# Designing a minibinder against a Parcubacteria hydrolase

Our target is an oxidized purine nucleoside triphosphate hydrolase from the Parcubacteria group, or possibly one domain of it.

Target sequence: MTIATLGIITREYGHNREQVLLGLKRGNPKIGKGKLNGPGGKKKEIDRTILDCLWREVDEEVGIQLDLSMVRKCAVVTFWADGVPFQEVHVYRATRWEGEPHETESMTPYWYDSAELPLERMHTSDRMWFPQLVKGEKFCTNVYYREPGEGFIGIGPLFPFTDHD

The site combines strand residues, including Trp80, Asn142, Tyr144 and Ile153, with loop residues, notably Gly83 and the stretch from Gly156 to Pro160. Our 84-residue binder faces it with helices 3 and 4.

Starting binder: MLLLMKLDAKDFTSFQSNEEAQKFLEKFADELKGMTPEEQFEAVQQAFNTLLFKMIKEGASEKDIANLFKFFAMLARKLMAQNQ

Co-folded model of the target and the binder:
Amino acid sequence: MTIATLGIITREYGHNREQVLLGLKRGNPKIGKGKLNGPGGKKKEIDRTILDCLWREVDEEVGIQLDLSMVRKCAVVTFWADGVPFQEVHVYRATRWEGEPHETESMTPYWYDSAELPLERMHTSDRMWFPQLVKGEKFCTNVYYREPGEGFIGIGPLFPFTDHD
Amino acid sequence: MLLLMKLDAKDFTSFQSNEEAQKFLEKFADELKGMTPEEQFEAVQQAFNTLLFKMIKEGASEKDIANLFKFFAMLARKLMAQNQ
Repeated sequence: MTIATLGIITREYGHNREQVLLGLKRGNPKIGKGKLNGPGGKKKEIDRTILDCLWREVDEEVGIQLDLSMVRKCAVVTFWADGVPFQEVHVYRATRWEGEPHETESMTPYWYDSAELPLERMHTSDRMWFPQLVKGEKFCTNVYYREPGEGFIGIGPLFPFTDHD
Repeated sequence: MLLLMKLDAKDFTSFQSNEEAQKFLEKFADELKGMTPEEQFEAVQQAFNTLLFKMIKEGASEKDIANLFKFFAMLARKLMAQNQ
């Protein structure tokens, strides 16, 4: 089973407006067919912790250095096929960093209005849980496929996430 | 073993009304009522996964699978309401 991270990187903008950082990762087949996602990726052996994975992936992909003291875990989303979990994504909200988000060899990021998420440009299953996390909900859930990443079946119950800082 | 772990596909496919489904739901919600939210999540996840993948393996219809998702969503909402 793969362990991965996802960053929900947000900033305040104007009159109580919020934006979230999304982009296309380098190596997508085509820009028009690529799927928007937050920065993040697979945990590697060099990552001592899952938070170290998040920090490294965000640095590599969008060129910012997260202040991990201001990061809050908001979800664990587990992906299942054939009765077996194949990926577990640890999702974190982040609101403090050094540097400015910019295009890298890995990702082309842009700020999107949190109230008008580009859902049609995101993975089908992410549309079922990502908006709630952007709104500030916290939960654990499961996403079910017939094969790893293919044949979306449904999303399980959303249970409250109780991990306190 | 929890009653929730004894569920079978046929337990969902025979309901004639939402009222029947709610009465059936109540006994499982009552079984889990004394658990922590974390224990409830683990129990519900285990039961759901066991039954879902058994149903898929046995060739259950899309309607029967949808009924399973609906029942467990209702159970989770009931548990969250009980925990308030």

Every structure and binding change here is computed, not measured. Each candidate carries substitutions in the incumbent, the best binder so far, and is compared with it.

## 1. A76L/M80E

On binder helix 4, Ala76 packs against the target's Pro157 and Phe159, and Met80 against Pro160. Does A76L/M80E cost us any binding?

Yes, binding is predicted to fall. Leu76 adds contact with the target's Leu158, but Glu80 only grazes the loop. A carboxylate probably suits this nonpolar surface poorly, though leucine may share the blame.

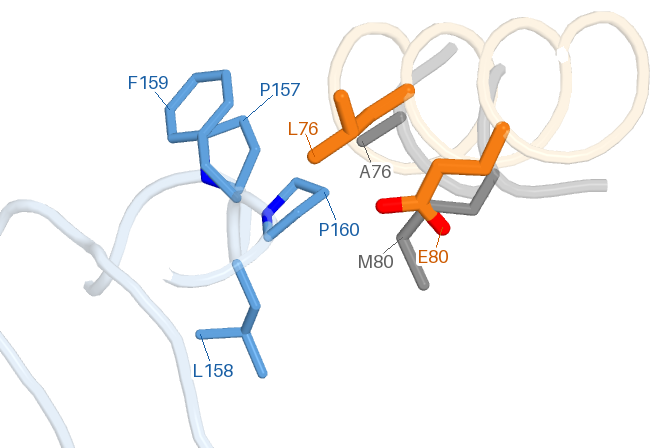
A76L/M80E beside target Pro157 to Pro160, with old side chains gray, new ones orange and target residues blue. Each close-up shows one of several predicted models, with close polar atoms joined by dashes; the text follows the consensus of the predictions, so the two can differ.

## 2. N49F/L52W

On binder helix 3, Asn49 and Leu52 both lie against the target's Tyr144, and Asn49 hydrogen-bonds to it. What would you predict for complex formation with N49F/L52W?

It is predicted to be strongly disfavoured. No reliable pose emerges; two bulky rings may overcrowd Tyr144.

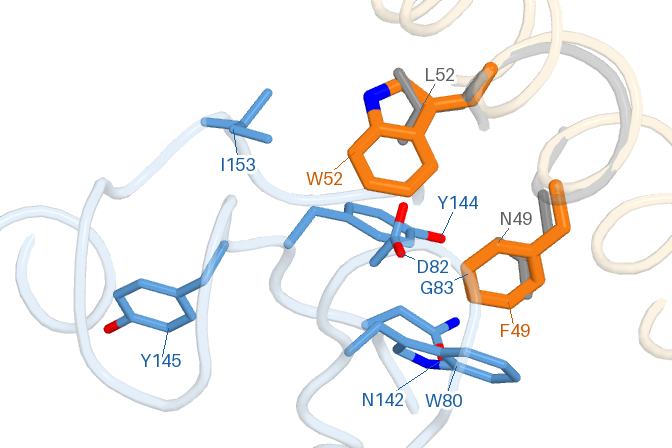
N49F/L52W near target Trp80, Tyr144 and Ile153.

## 3. V44M/N49I

The binder's Val44, on helix 3, touches target Phe159, while Asn49 bonds to Tyr144. Is V44M/N49I a stronger binder than the incumbent?

No, it is predicted to be weaker. Met44 still meets Phe159, and Ile49 touches the target's Trp80 and Tyr144. Isoleucine's side chain cannot hydrogen-bond, which may outweigh the added packing.

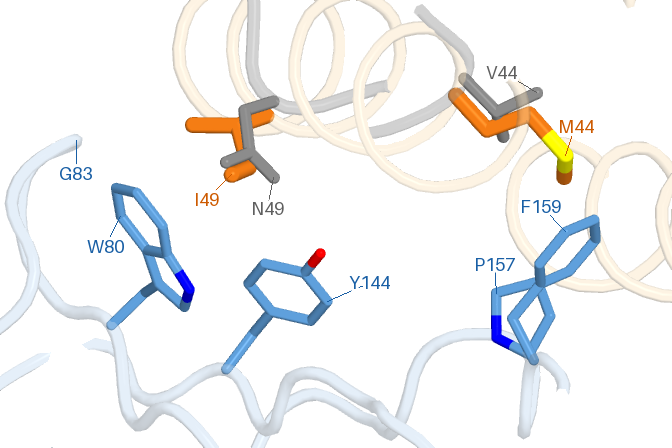
V44M/N49I with target Trp80, Tyr144 and Phe159.

## 4. F53K/M80L

Phe53, on binder helix 3, nestles against target Trp80, Asp82, Gly83 and Tyr144; Met80 touches Pro160. Do we pay for F53K/M80L in binding?

Yes, the predicted loss is large. Leu80 keeps Pro160, but Lys53 merely brushes Asp82 and Gly83. Lost packing against the target's aromatic rings is the likely cause.

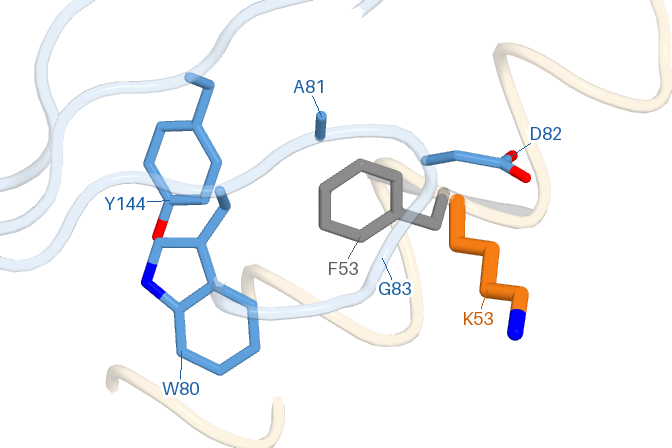
F53K near target Trp80, Asp82, Gly83 and Tyr144.

## 5. Q45H/M80N

Gln45, on binder helix 3, hydrogen-bonds to target Asn142, and Met80 rests on Pro160. How should Q45H/M80N affect complex formation?

The model disfavours it. His45 preserves the bond, whereas Asn80 only skims target Leu158 to Pro160, suggesting that it is too short and polar to pack there.

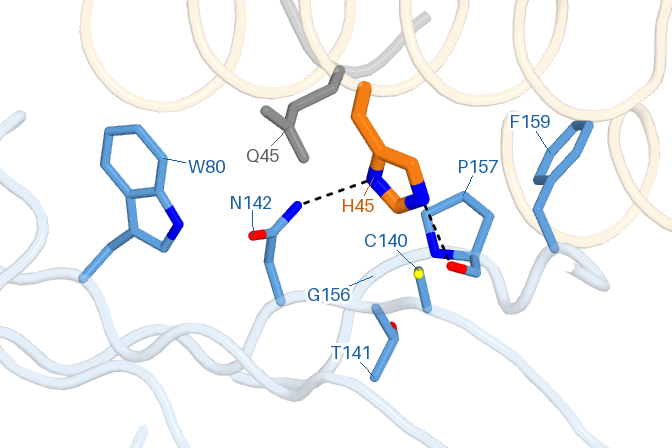
Q45H with target Asn142 and Phe159.

## 6. A76V/M80K

The binder's Ala76 and Met80 lie along target Pro157, Phe159 and Pro160. Does A76V/M80K bind more strongly than the incumbent?

Yes, it is predicted to, and it becomes the incumbent. Val76 keeps alanine's partners. Lys80 packs on Phe159 and Pro160 and hydrogen-bonds to the target's Leu158 backbone. Its long chain and terminal amine plausibly suit a nonpolar loop with an accessible carbonyl, although valine may contribute too.

Elsewhere, binder Phe41 shifts from target Cys140 to Pro160, Gln45 trades its Asn142 bond for Phe159 contact, and Ile56 reaches Ile153.

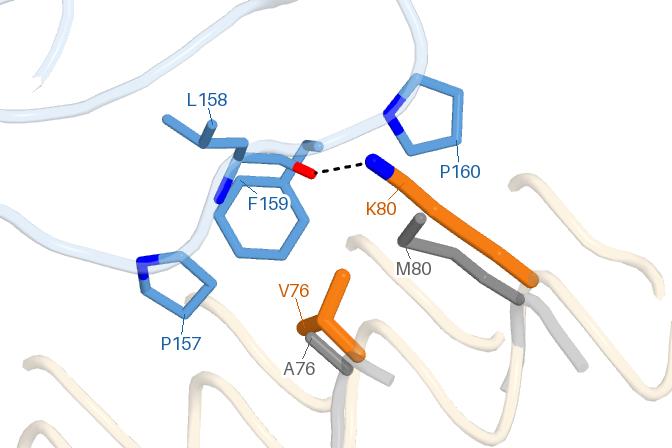
A76V/M80K along target Pro157 to Pro160.

## 7. F41L/Q45K

On binder helix 3, Phe41 covers target Phe159 and Pro160, and Gln45 touches Phe159. Does F41L/Q45K sacrifice any binding?

Yes, a great deal in the prediction. Both new residues keep those partners, but binder Lys80 loses its backbone bond and Phe159 contact. A smaller side chain at 41 or repulsion between the lysines might unsettle this corner.

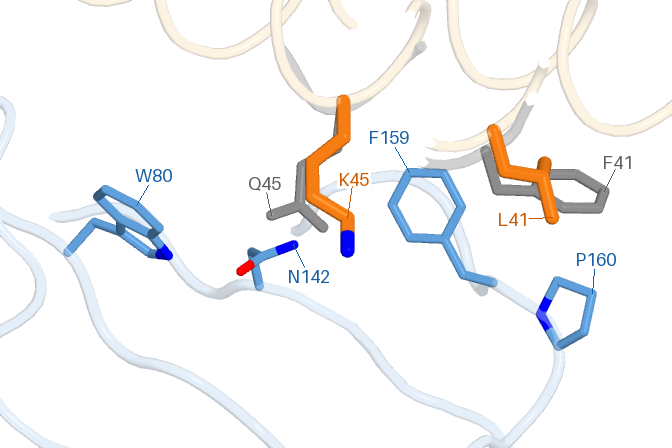
F41L/Q45K near target Asn142, Phe159 and Pro160.

## 8. F53M/V76I

Binder Phe53 sits against target Trp80, Asp82, Gly83 and Tyr144, and Val76 against Pro157 and Phe159. What happens to complex formation with F53M/V76I?

It is predicted to suffer badly. Ile76 keeps valine's partners, though binder Lys80 slips off Phe159. Met53 retains only Asp82 and Gly83, so being hydrophobic seems insufficient at this position.

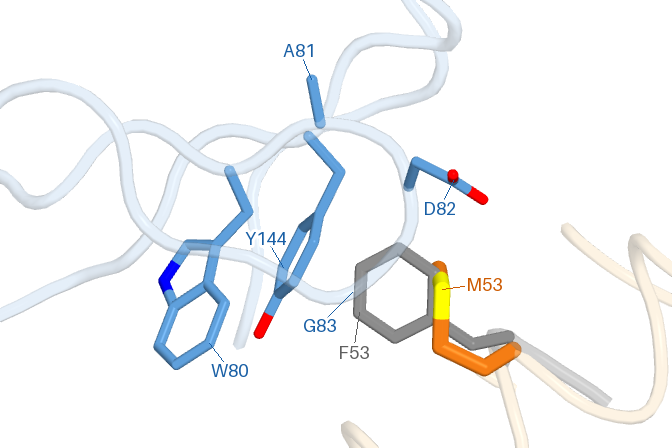
F53M near target Trp80, Asp82, Gly83 and Tyr144.

## 9. L52W/I56T

On binder helix 3, Leu52 contacts target Tyr144 and Ile56 contacts Ile153. Is L52W/I56T stronger than the incumbent?

No, it is predicted to be far weaker, with no trustworthy pose. Tryptophan at 52 is common to this candidate and candidate 2, making it the suspect, although threonine also removes nonpolar surface.

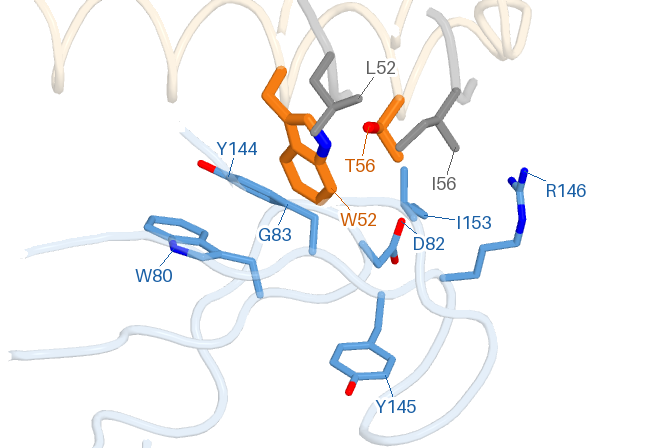
L52W/I56T near target Tyr144, Arg146 and Ile153.

## 10. N49V/K80F

Binder Asn49 hydrogen-bonds to target Tyr144, and Lys80 to the Leu158 backbone. Is there a binding cost to N49V/K80F?

Yes, the model predicts one. Val49 touches target Trp80, Gly83 and Tyr144, and Phe80 covers Phe159 and Pro160, but both hydrogen bonds disappear. Packing apparently cannot replace them, even with binder Gln45 bonding to Asn142 again.

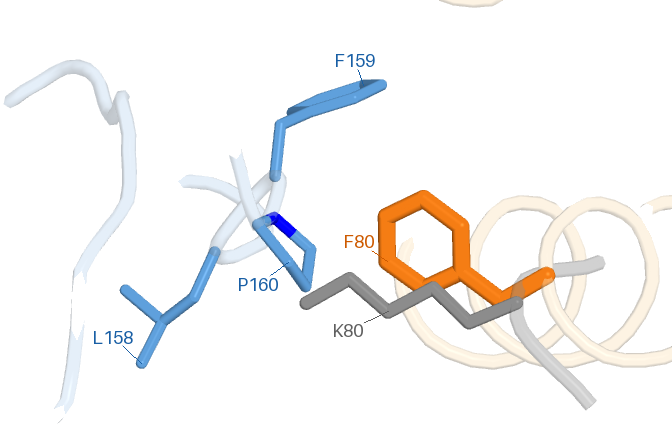
K80F beside target Leu158, Phe159 and Pro160.

## 11. V44I/F48G

On binder helix 3, Val44 meets target Phe159, while Phe48 lies against Tyr144 and Gly156. What do you expect of complex formation with V44I/F48G?

It is predicted to be disfavoured. Ile44 keeps Phe159, but Gly48 makes no lasting contact. Glycine probably leaves a gap and may loosen the helix.

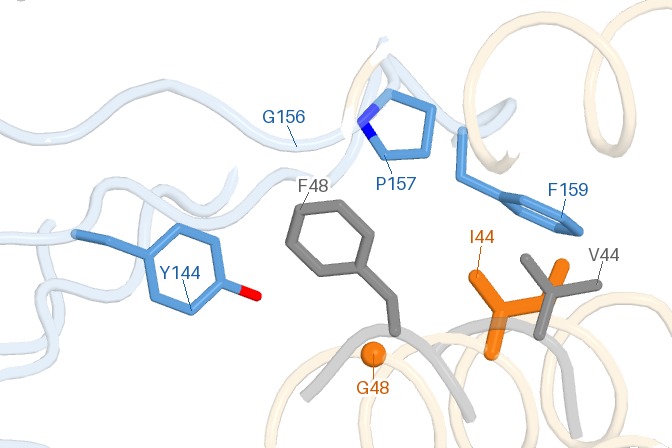
V44I/F48G with target Tyr144, Gly156 and Phe159.

## 12. L52H/I56V

The binder's Leu52 and Ile56 rest on target Tyr144 and Ile153, respectively. Does L52H/I56V outdo the incumbent?

No, predicted binding is much weaker, and the pose is uncertain. Histidine is smaller than tryptophan, so ring shape or polarity may matter as well as bulk. We cannot exclude a contribution from Val56.

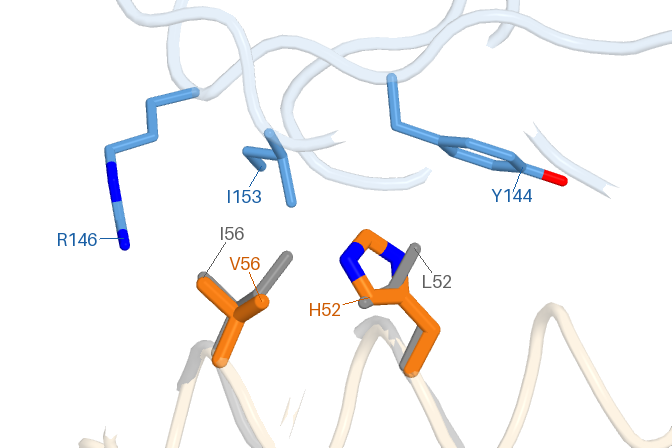
L52H/I56V laid onto the incumbent's pose, near target Tyr144, Arg146 and Ile153.

## 13. F53E/V76I

Binder Phe53 spans target Trp80, Asp82, Gly83 and Tyr144; Val76 touches Pro157 and Phe159. Does F53E/V76I cost us binding?

Yes, the computed loss is severe. Ile76 keeps its contacts, while Glu53 scarcely reaches Asp82 and Gly83. Lysine, methionine and glutamate all lose the target's Trp80 and Tyr144, which points to the missing ring more than to charge.

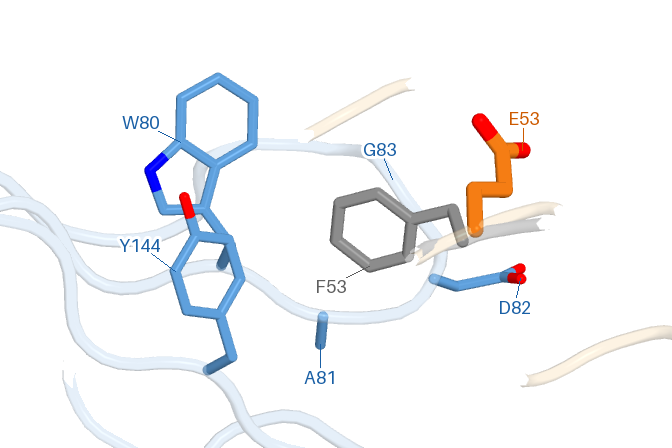
F53E near target Trp80, Asp82, Gly83 and Tyr144.

## 14. Q45E/F48H

Binder Gln45 touches target Phe159, and Phe48 touches Tyr144 and Gly156. How does complex formation respond to Q45E/F48H?

It is predicted to be favoured, and this candidate becomes the incumbent. Glu45 hydrogen-bonds to target Asn142 while keeping Phe159. His48 packs against Tyr144 and Pro157 and hydrogen-bonds to Tyr144. Adding polar bonds while preserving packing probably explains the gain, though neither substitution is tested alone.

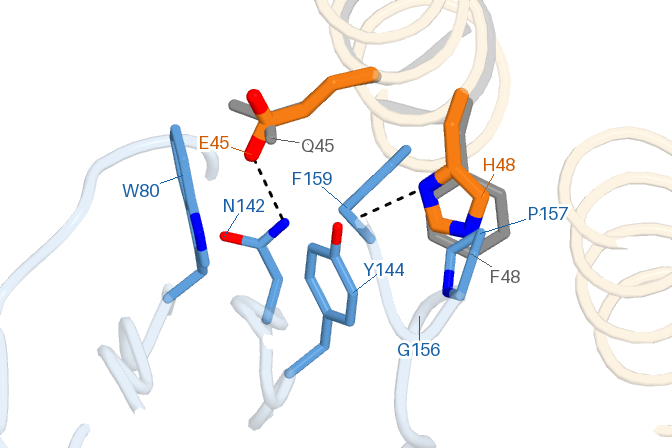
Q45E/F48H with target Asn142, Tyr144, Pro157 and Phe159.

## 15. F41Y/Q82R

Binder Phe41 covers target Phe159 and Pro160; Gln82, on helix 4, has no stable target contact. Is F41Y/Q82R stronger than the incumbent?

No, it is predicted to be equivalent, so the incumbent stays. Tyr41 keeps the same partners, presumably through its ring, and Arg82 remains unengaged.

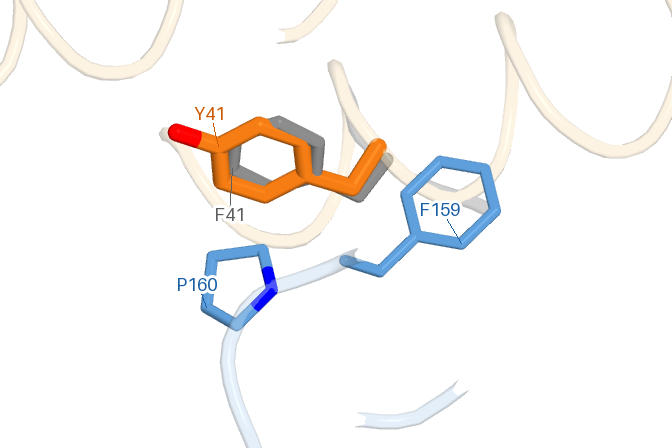
F41Y beside target Phe159 and Pro160.

## 16. N18D/A81K

Neither Asn18, on binder helix 2, nor Ala81, on helix 4, consistently touches the target. Do we lose binding with N18D/A81K?

No, predicted binding holds, and the incumbent stays. Both new charges remain clear of the target, which probably explains the tie.

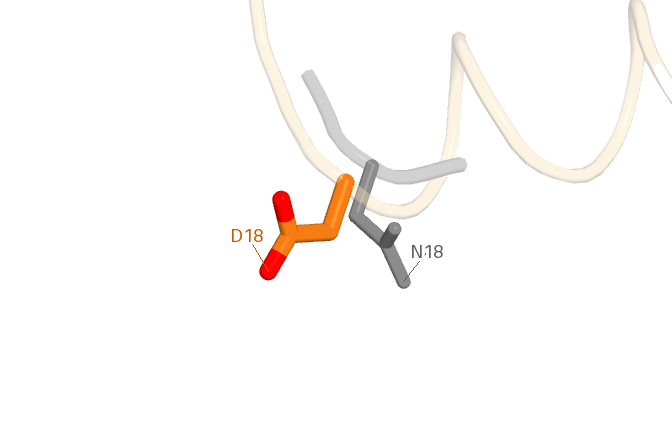
N18D, with no target residue close enough to draw.

## 17. F41Y/A73S

Binder Phe41 lies on target Phe159 and Pro160, while Ala73, on helix 4, just brushes Pro157. What is your prediction for complex formation with F41Y/A73S?

The model leaves it essentially unaffected, and the incumbent stays. Tyr41 keeps both partners and Ser73 remains marginal, so the added hydroxyls seem to offer little.

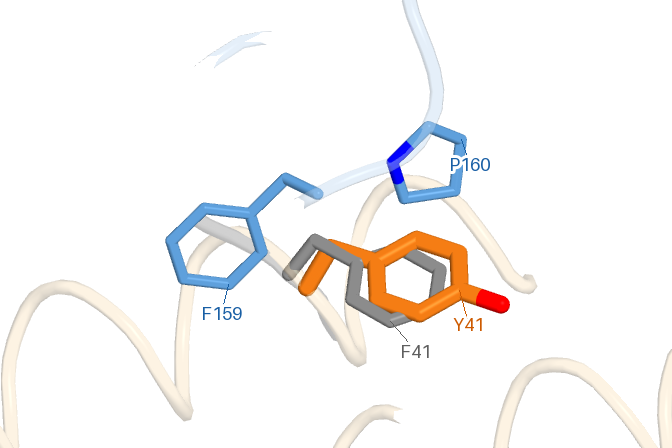
F41Y against target Phe159 and Pro160.

## What this target wants

The best design is candidate 14, carrying Q45E/F48H/A76V/M80K. It has a confidently modelled interface and is predicted to bind far better than the starting design.

Final binder: MLLLMKLDAKDFTSFQSNEEAQKFLEKFADELKGMTPEEQFEAVEQAHNTLLFKMIKEGASEKDIANLFKFFAMLVRKLKAQNQ

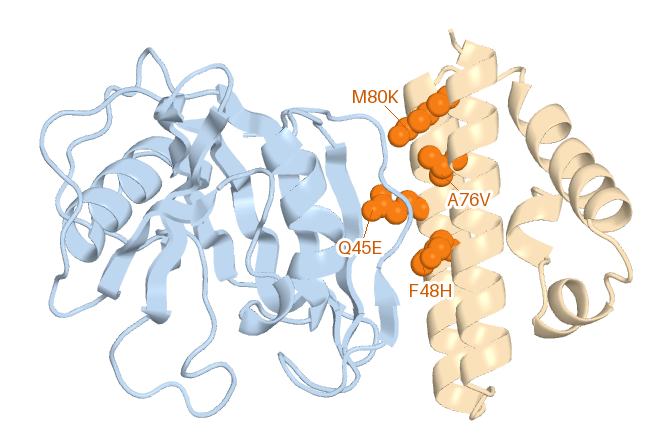
The final complex, with the target pale blue, the binder pale orange and side chains that differ from the start as orange spheres.

Around the target's Tyr144, the predictions favor binder Phe53, whose ring also reaches Trp80 and Gly83, and the aliphatic Leu52. Binder Phe69, never varied, packs against Tyr144 and Ile153 to Gly156. Along the target's Pro157 to Pro160 loop, they favor an aromatic ring at binder position 41 and compact valines at 44 and 76.

They also favor polar side chains that both pack and hydrogen-bond: binder Glu45 to target Asn142, His48 and Asn49 to Tyr144, and Lys80 to the Leu158 backbone.

Because substitutions come in pairs, individual blame remains an inference. Still, the predictions argue against losing the ring at binder position 53, putting tryptophan or histidine at 52, glycine at 48 or nonpolar residues at 49, and placing short polar or acidic side chains at 80.